The target is a PAS domain-containing protein from Skermanella.

Target sequence: MLLNDLKQITVNSFGIAEEVVDSTVVARSPFQSRLTEQLFRWWEKVSVDGIPQWSAFDITSHPALASNIYIVKALDCGSFQLRLYGERAIQIIGHNATGEVITSTSQGAISEHLHSYFTRVLAAGKCWRCRGPLLYAGREHRQFESIDIPMCRYGPEPDTILGVIDLLK

Starting nanobody, numbered sequentially along the chain: QVQLQESGGGLVQPGGSLRLSCAASGSTSSILLMGWYRQVPGKERELVATISRGGFTFFADSARGRFTISRGNAKNTVYLQMNNLKPEDTAVYYCWSVAYSGGFRRTWGQGTQVTVSS

Predicted structure:
Amino acid sequence: MLLNDLKQITVNSFGIAEEVVDSTVVARSPFQSRLTEQLFRWWEKVSVDGIPQWSAFDITSHPALASNIYIVKALDCGSFQLRLYGERAIQIIGHNATGEVITSTSQGAISEHLHSYFTRVLAAGKCWRCRGPLLYAGREHRQFESIDIPMCRYGPEPDTILGVIDLLK
Amino acid sequence: QVQLQESGGGLVQPGGSLRLSCAASGSTSSILLMGWYRQVPGKERELVATISRGGFTFFADSARGRFTISRGNAKNTVYLQMNNLKPEDTAVYYCWSVAYSGGFRRTWGQGTQVTVSS
């Protein structure tokens, strides 16, 4: 295997850009989706005093987001459960992921990547933005933008991720 | 419980290289993720790079292409290789880990200074 091939596989194997996002990042690289930007602006408002509590989010105040929302719950075993996918989010990824469990052990490269990513979101306690090709159901030809927000719902530590996903182009 | 010990910081000229090391001890089997943050005085710590238990790496934009992260043979040591260093890379670099033990728990090292100056 050539050195360039190894570096490409290790660094860019999925082609997804993942970043902690704040107002400085947005000034340099604006959101491409109005929906992900809307959730980011909500997060900015509620996060000034720390990681937001789940009760701070009221979906009836954000009707445009309702179909694009997903929720991820951290489980006591260190895995993650996909708890809710809105109808548009289901259309974007190509199946209803509600109820799926993402474990810390390898179940394939995509599953390990998602586990690593969700762990980073919760551990950083900050808002994350992703851009890149879809990884589900052979939909790599389509580009997405998503935002993932760590929240406290079931205890004092971050244990829930509120996300919005939207298609680009 | 996890303890982290960093080494390898120092003074280097622009364009130079440094290799940071972080050794984990204690309950290391519970570690899910290890990596590096850095902090410039007066600013929040920022993520630089992570490596998962399965070997998947992540790099912040400022590090991508210049830094690499790897595990040692025993997998309890993590290395950050920093190449083509720039003055804006000057910071205290903290080793960091996330473990699961009744919750996701973060552990920080004490930090090692990296200074890039001519």

All structures and effects on binding described here come from computational prediction, not measurement.

## Mutant 1: F56→K/F58→W/F104→V

In the starting nanobody, our first reference, CDR2's F56 touches target A109 and E112, while F58 meets target E18, R120 and W128. CDR3's F104 sits against target A74, G78, F80 and L122.

Swapping all three leaves predicted binding about the same. K56 keeps target E112, W58 hydrogen-bonds to the backbone of target E18, and V104 touches target L122 and A123 while bonding backbone to backbone with P158. Gains and losses may cancel. The reference stays.

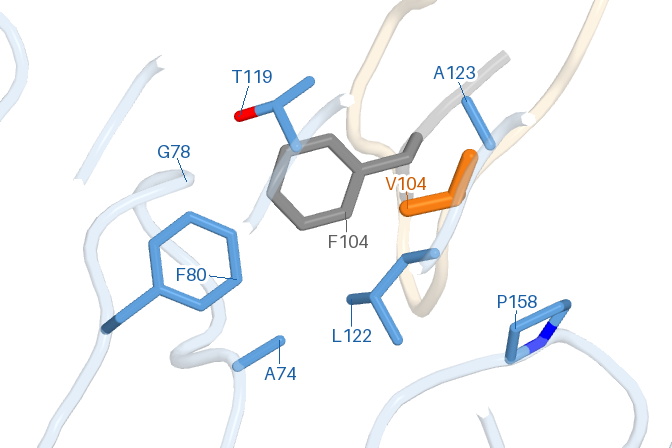
F104→V, with the old side chain in gray, the new in orange, and target residues including F80, L122 and A123 in blue. Only one of the repeated predictions is pictured each time, with dashes for its possible hydrogen bonds; the text follows the consensus of the predictions, so the two can differ.

## Mutant 2: Y100→F

CDR3's Y100 lies on the target's D76–G78 stretch and hydrogen-bonds to the backbone of L75, D76 and C77.

Removing its hydroxyl makes little difference to the prediction, so tyrosine stays. F100 loses the hydrogen bonds but covers target L75 through G78, suggesting that the ring matters more than the hydroxyl.

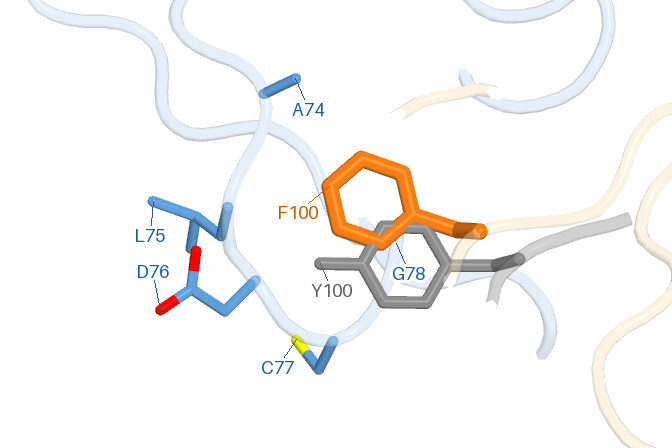
Y100→F beside target A74 through G78.

## Mutant 3: S30→P/L32→P/G54→F

In CDR1, S30 has no consistent partner and L32 leans on target H115. CDR2's G54 just grazes target E112.

This mutant comes out behind in the prediction, with no reliable placement on the target. The prolines may distort CDR1, or phenylalanine may not fit where glycine does, but the effects cannot be separated.

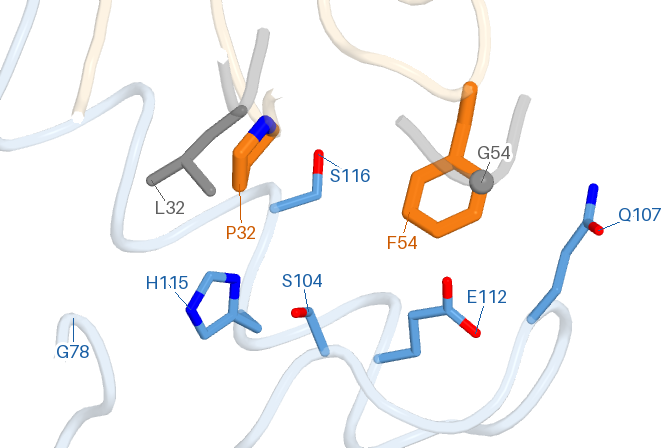
L32→P and G54→F near target E112, H115 and S116.

## Mutant 4: Y100→R

This swap replaces the ring lying on target D76–G78 with a flexible, positively charged chain.

It is predicted to weaken binding, and the complex becomes uncertain. Although target D76 is acidic, an opposite charge apparently cannot substitute for a flat aromatic surface.

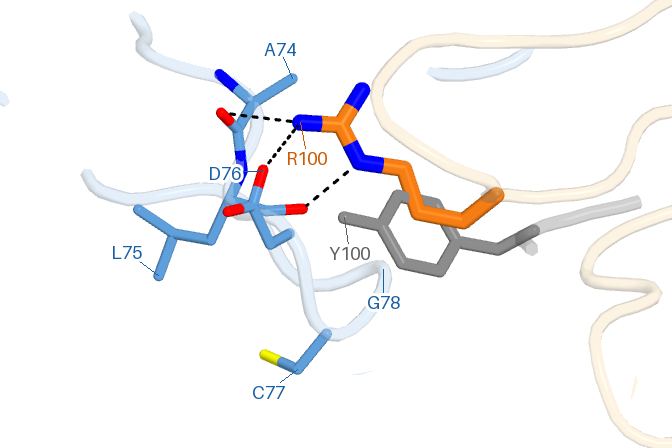
Y100→R with target D76 and its neighbors.

## Mutant 5: Y100→E

Here the same ring on target D76–G78 gives way to a negative charge.

The mutant is expected to be a weaker binder and has no dependable bound position. Repulsion from target D76 could contribute, but since both charges fall behind, loss of the ring is the simpler explanation.

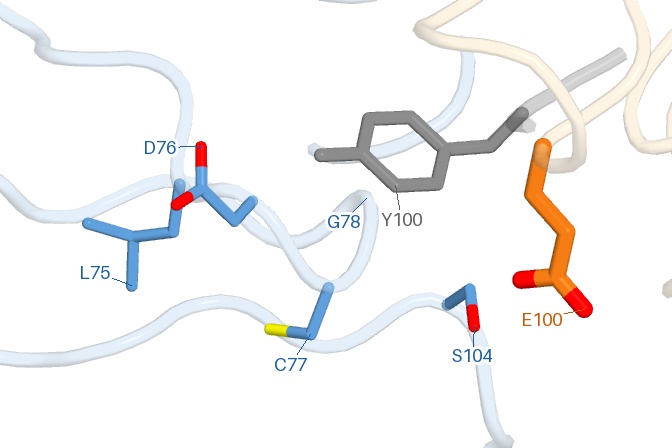
Y100→E laid onto the reference's pose, beside target L75 through G78.

## Mutant 6: L33→V

CDR1's L33 rests against T119 and R120 on a target helix.

Valine is predicted to impair binding, leaving no trustworthy contacts to inspect. It is shorter than leucine and branches at the β-carbon, next to the backbone, so it may lose reach or crowd its own loop.

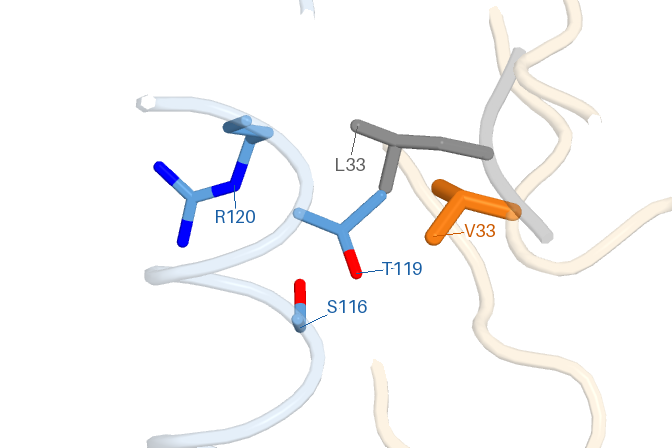
L33→V facing target S116, T119 and R120.

## Mutant 7: L33→G/T50→L/R53→L

Binder L33 and CDR2's T50 both contact target R120, with L33 also touching T119. CDR2's R53 only brushes target S104.

The combination comes out behind in the prediction and finds no convincing fit. Disturbed packing around target R120 is a plausible cause, though no single swap can be blamed. The starting nanobody remains the reference.

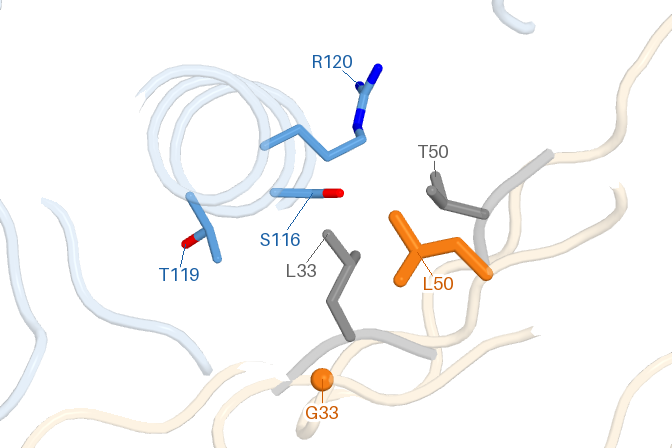
T50→L and L33→G around target S116, T119 and R120.

## Mutant 8: L33→Q/F58→Q/R106→I

Binder L33 and F58 both present hydrophobic surfaces to target R120. In CDR3, R106 touches target A123 and hydrogen-bonds to its backbone.

Together, these swaps are predicted to strengthen binding, and the mutant becomes the reference. Q33 hydrogen-bonds to target R120 and the backbone of S116, and Q58 to target T10, E18 and R120. I106 still touches target A123, without the hydrogen bond.

The nanobody also shifts. Its framework L47 moves from target W128 to T10, its R64 bonds to the backbone of target V11, and its E44 loses a salt bridge with target K126. Polar partners may suit the exposed target R120, but with simultaneous swaps and a new pose, the credit belongs to the set.

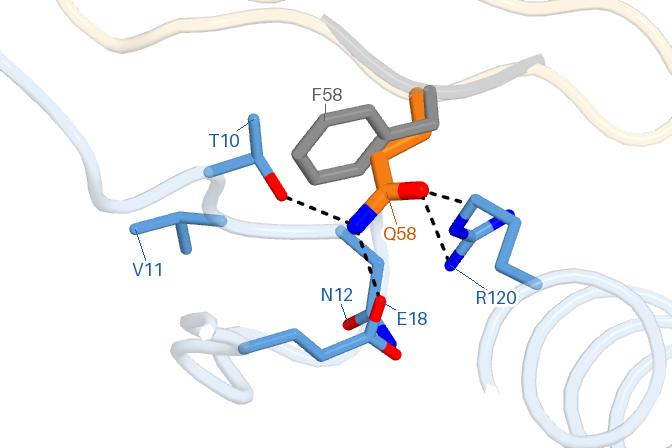
F58→Q near target T10, N12, E18 and R120, with the old binder laid onto the new pose.

## Mutant 9: Q58→N

The newly introduced Q58 hydrogen-bonds to target T10, E18 and R120 and touches N12. Asparagine carries the same amide on a chain one carbon shorter.

This mutant comes out far ahead in the prediction and takes over as the reference. Yet N58 keeps only the contact with target N12, and binder R64 loses its bond to target V11. The contacts do not explain the gain, though a shorter side chain might sit more easily against this target strand.

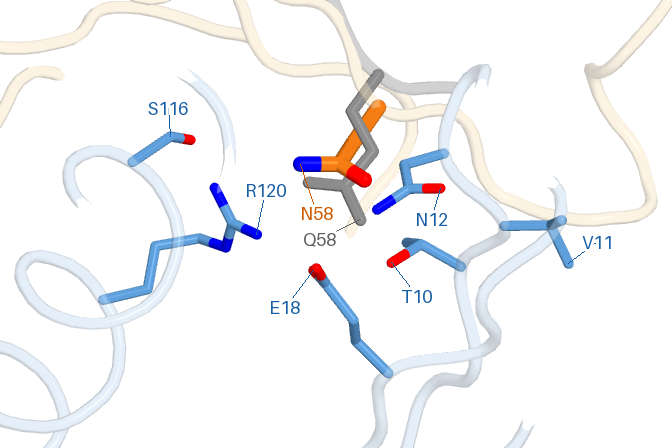
Q58→N among target T10, N12, E18 and R120.

## Mutant 10: N58→G/Y100→F/I106→S

In the reference, N58 touches target N12, Y100 covers target D76–G78, and I106 meets target A123.

Predicted binding is essentially unchanged, so the reference holds. G58 and S106 only skim the target, F100 keeps the ring contacts, and binder Q33 gains packing against target S116. Bulk at binder positions 58 and 106 seems dispensable, at least in this combination.

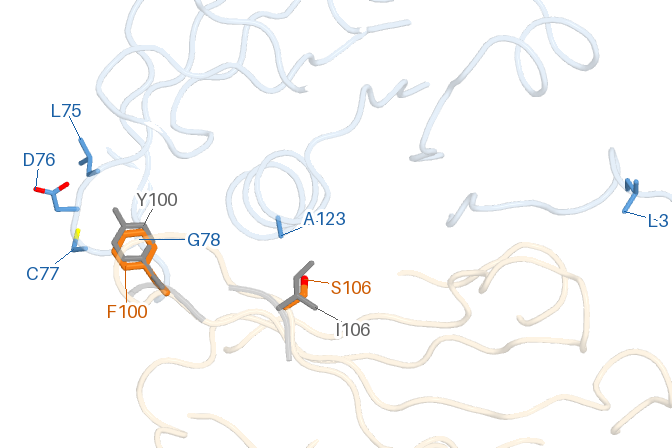
Y100→F and I106→S with target D76, C77, G78 and A123.

## Mutant 11: Y100→H

Histidine puts a smaller, more polar ring where Y100 meets target D76–G78.

The swap is predicted to weaken binding. H100 retains those contacts and adds hydrogen bonds to the backbone of target D76 and G78, while binder F104 loses touch with G78. As with phenylalanine, the result suggests that a broad hydrophobic ring counts for more here than hydrogen bonding.

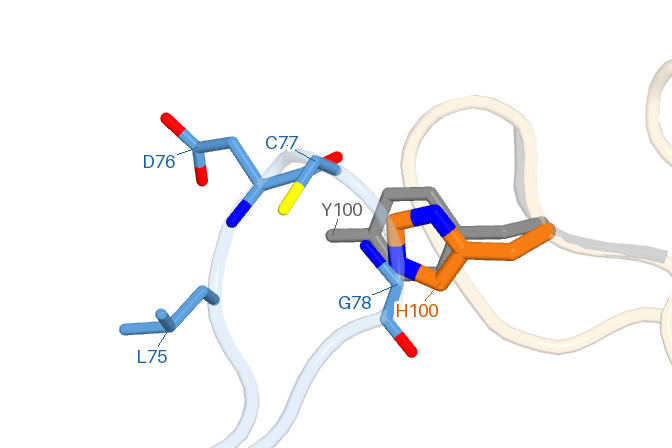
Y100→H against target L75 through G78.

## Mutant 12: Q33→I

Binder Q33 lies against target R120, hydrogen-bonding to it and to the backbone of S116.

With isoleucine, the nanobody is expected to be a much weaker binder, and its placement becomes unreliable. Losing the amide's bonds probably matters. Shape may too, since β-branched valine also trails leucine at this position.

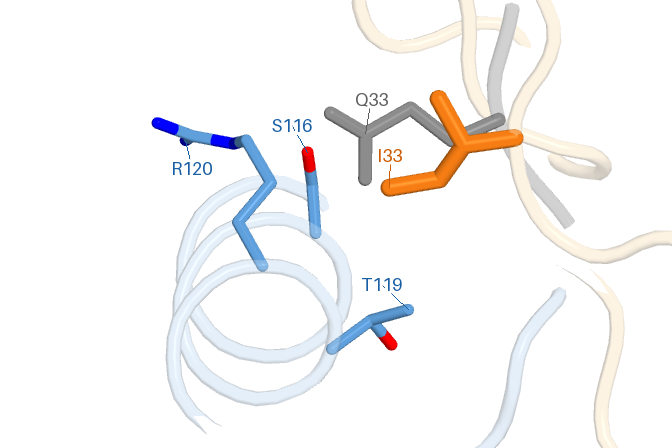
Q33→I opposite target S116, T119 and R120.

## Mutant 13: L32→V

Next door in CDR1, L32 rests on H115 of the same target helix.

Valine is predicted to impair binding severely. V32 still touches target H115. Elsewhere, binder F104 loses target A74, while binder R64 and Y100 gain bonds to the target backbone. These changes do not readily account for so large a drop.

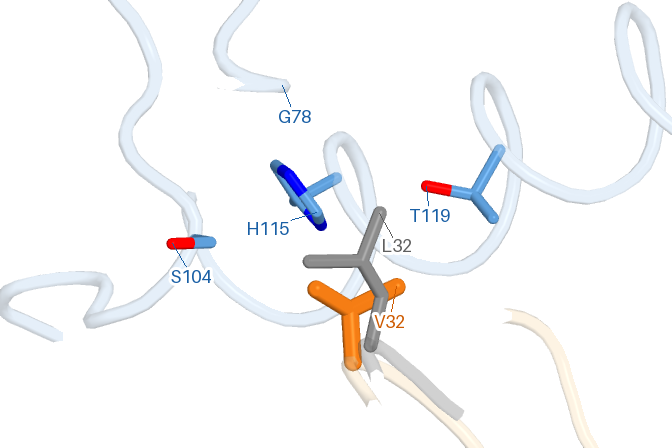
L32→V beside target H115 and T119.

## Mutant 14: L32→I

This swap keeps the size of the leucine on target H115 but moves its branch point.

The mutant comes out far behind in the prediction, with no well-defined complex. Valine and isoleucine are both β-branched, so this position probably depends on leucine's shape as well as its hydrophobicity. L32 stays.

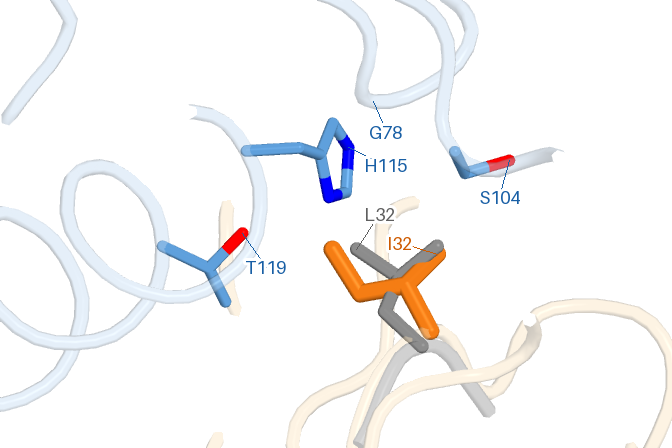
L32→I with target G78, S104, H115 and T119.

## Mutant 15: I106→N

CDR3's I106 touches target A123 but has no side-chain group that can hydrogen-bond.

Asparagine is predicted to improve binding and is kept. N106 hydrogen-bonds to the backbone of target A123, as the original arginine does, and binder Q33 engages target S116 more closely. A compact amide likely suits the exposed backbone at the end of this helix.

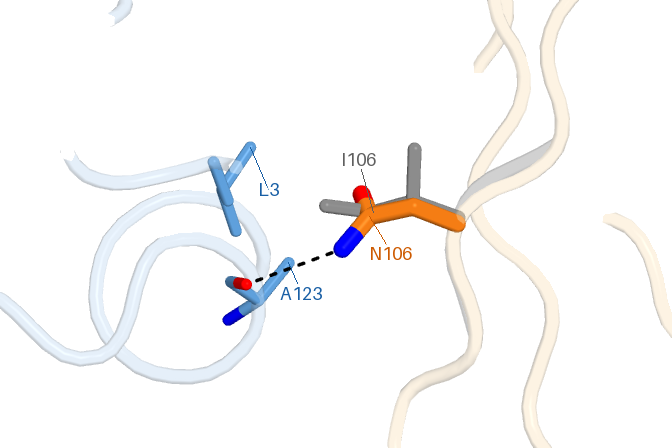
I106→N near target A123 and L3.

## What this target wants

The best design is mutant 15, which carries L33→Q/F58→N/R106→N and is predicted to bind far more strongly than the starting nanobody.

Final sequence: QVQLQESGGGLVQPGGSLRLSCAASGSTSSILQMGWYRQVPGKERELVATISRGGFTNFADSARGRFTISRGNAKNTVYLQMNNLKPEDTAVYYCWSVAYSGGFRNTWGQGTQVTVSS

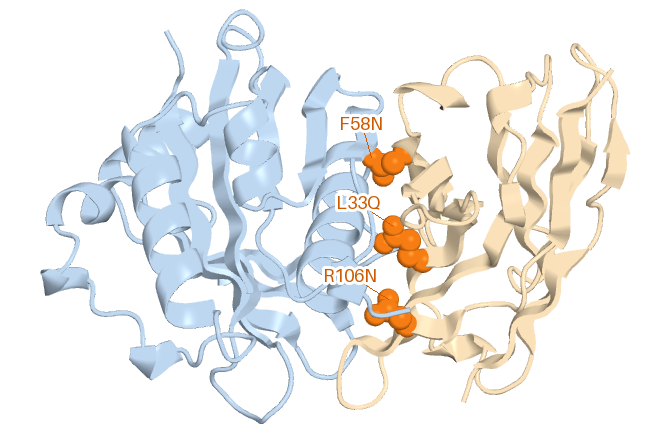
The final complex, with the target in pale blue, the binder in pale orange, and side chains that differ from the start as orange spheres.

Along the target helix from H115 to A123, the predictions favor leucine at binder position 32, glutamine at 33 to bond with target S116 and R120, and asparagine at 106 for the backbone of target A123. Against the target's T10–N12 strand, they strongly prefer asparagine to glutamine at 58. Over target D76–G78, they favor tyrosine or phenylalanine at 100.

The confidently modelled final interface also places binder F56 against target N12, F14, E112 and H113, and binder F104 in a hydrophobic patch around target F80 and L122. Neither is swapped alone, so their requirements remain open.

The predictions argue against β-branched residues at binder positions 32 and 33, and against arginine, glutamate or histidine at 100. They also caution against chasing hydrogen bonds for their own sake: Q58 and H100 both make bonds that their better-performing alternatives do without.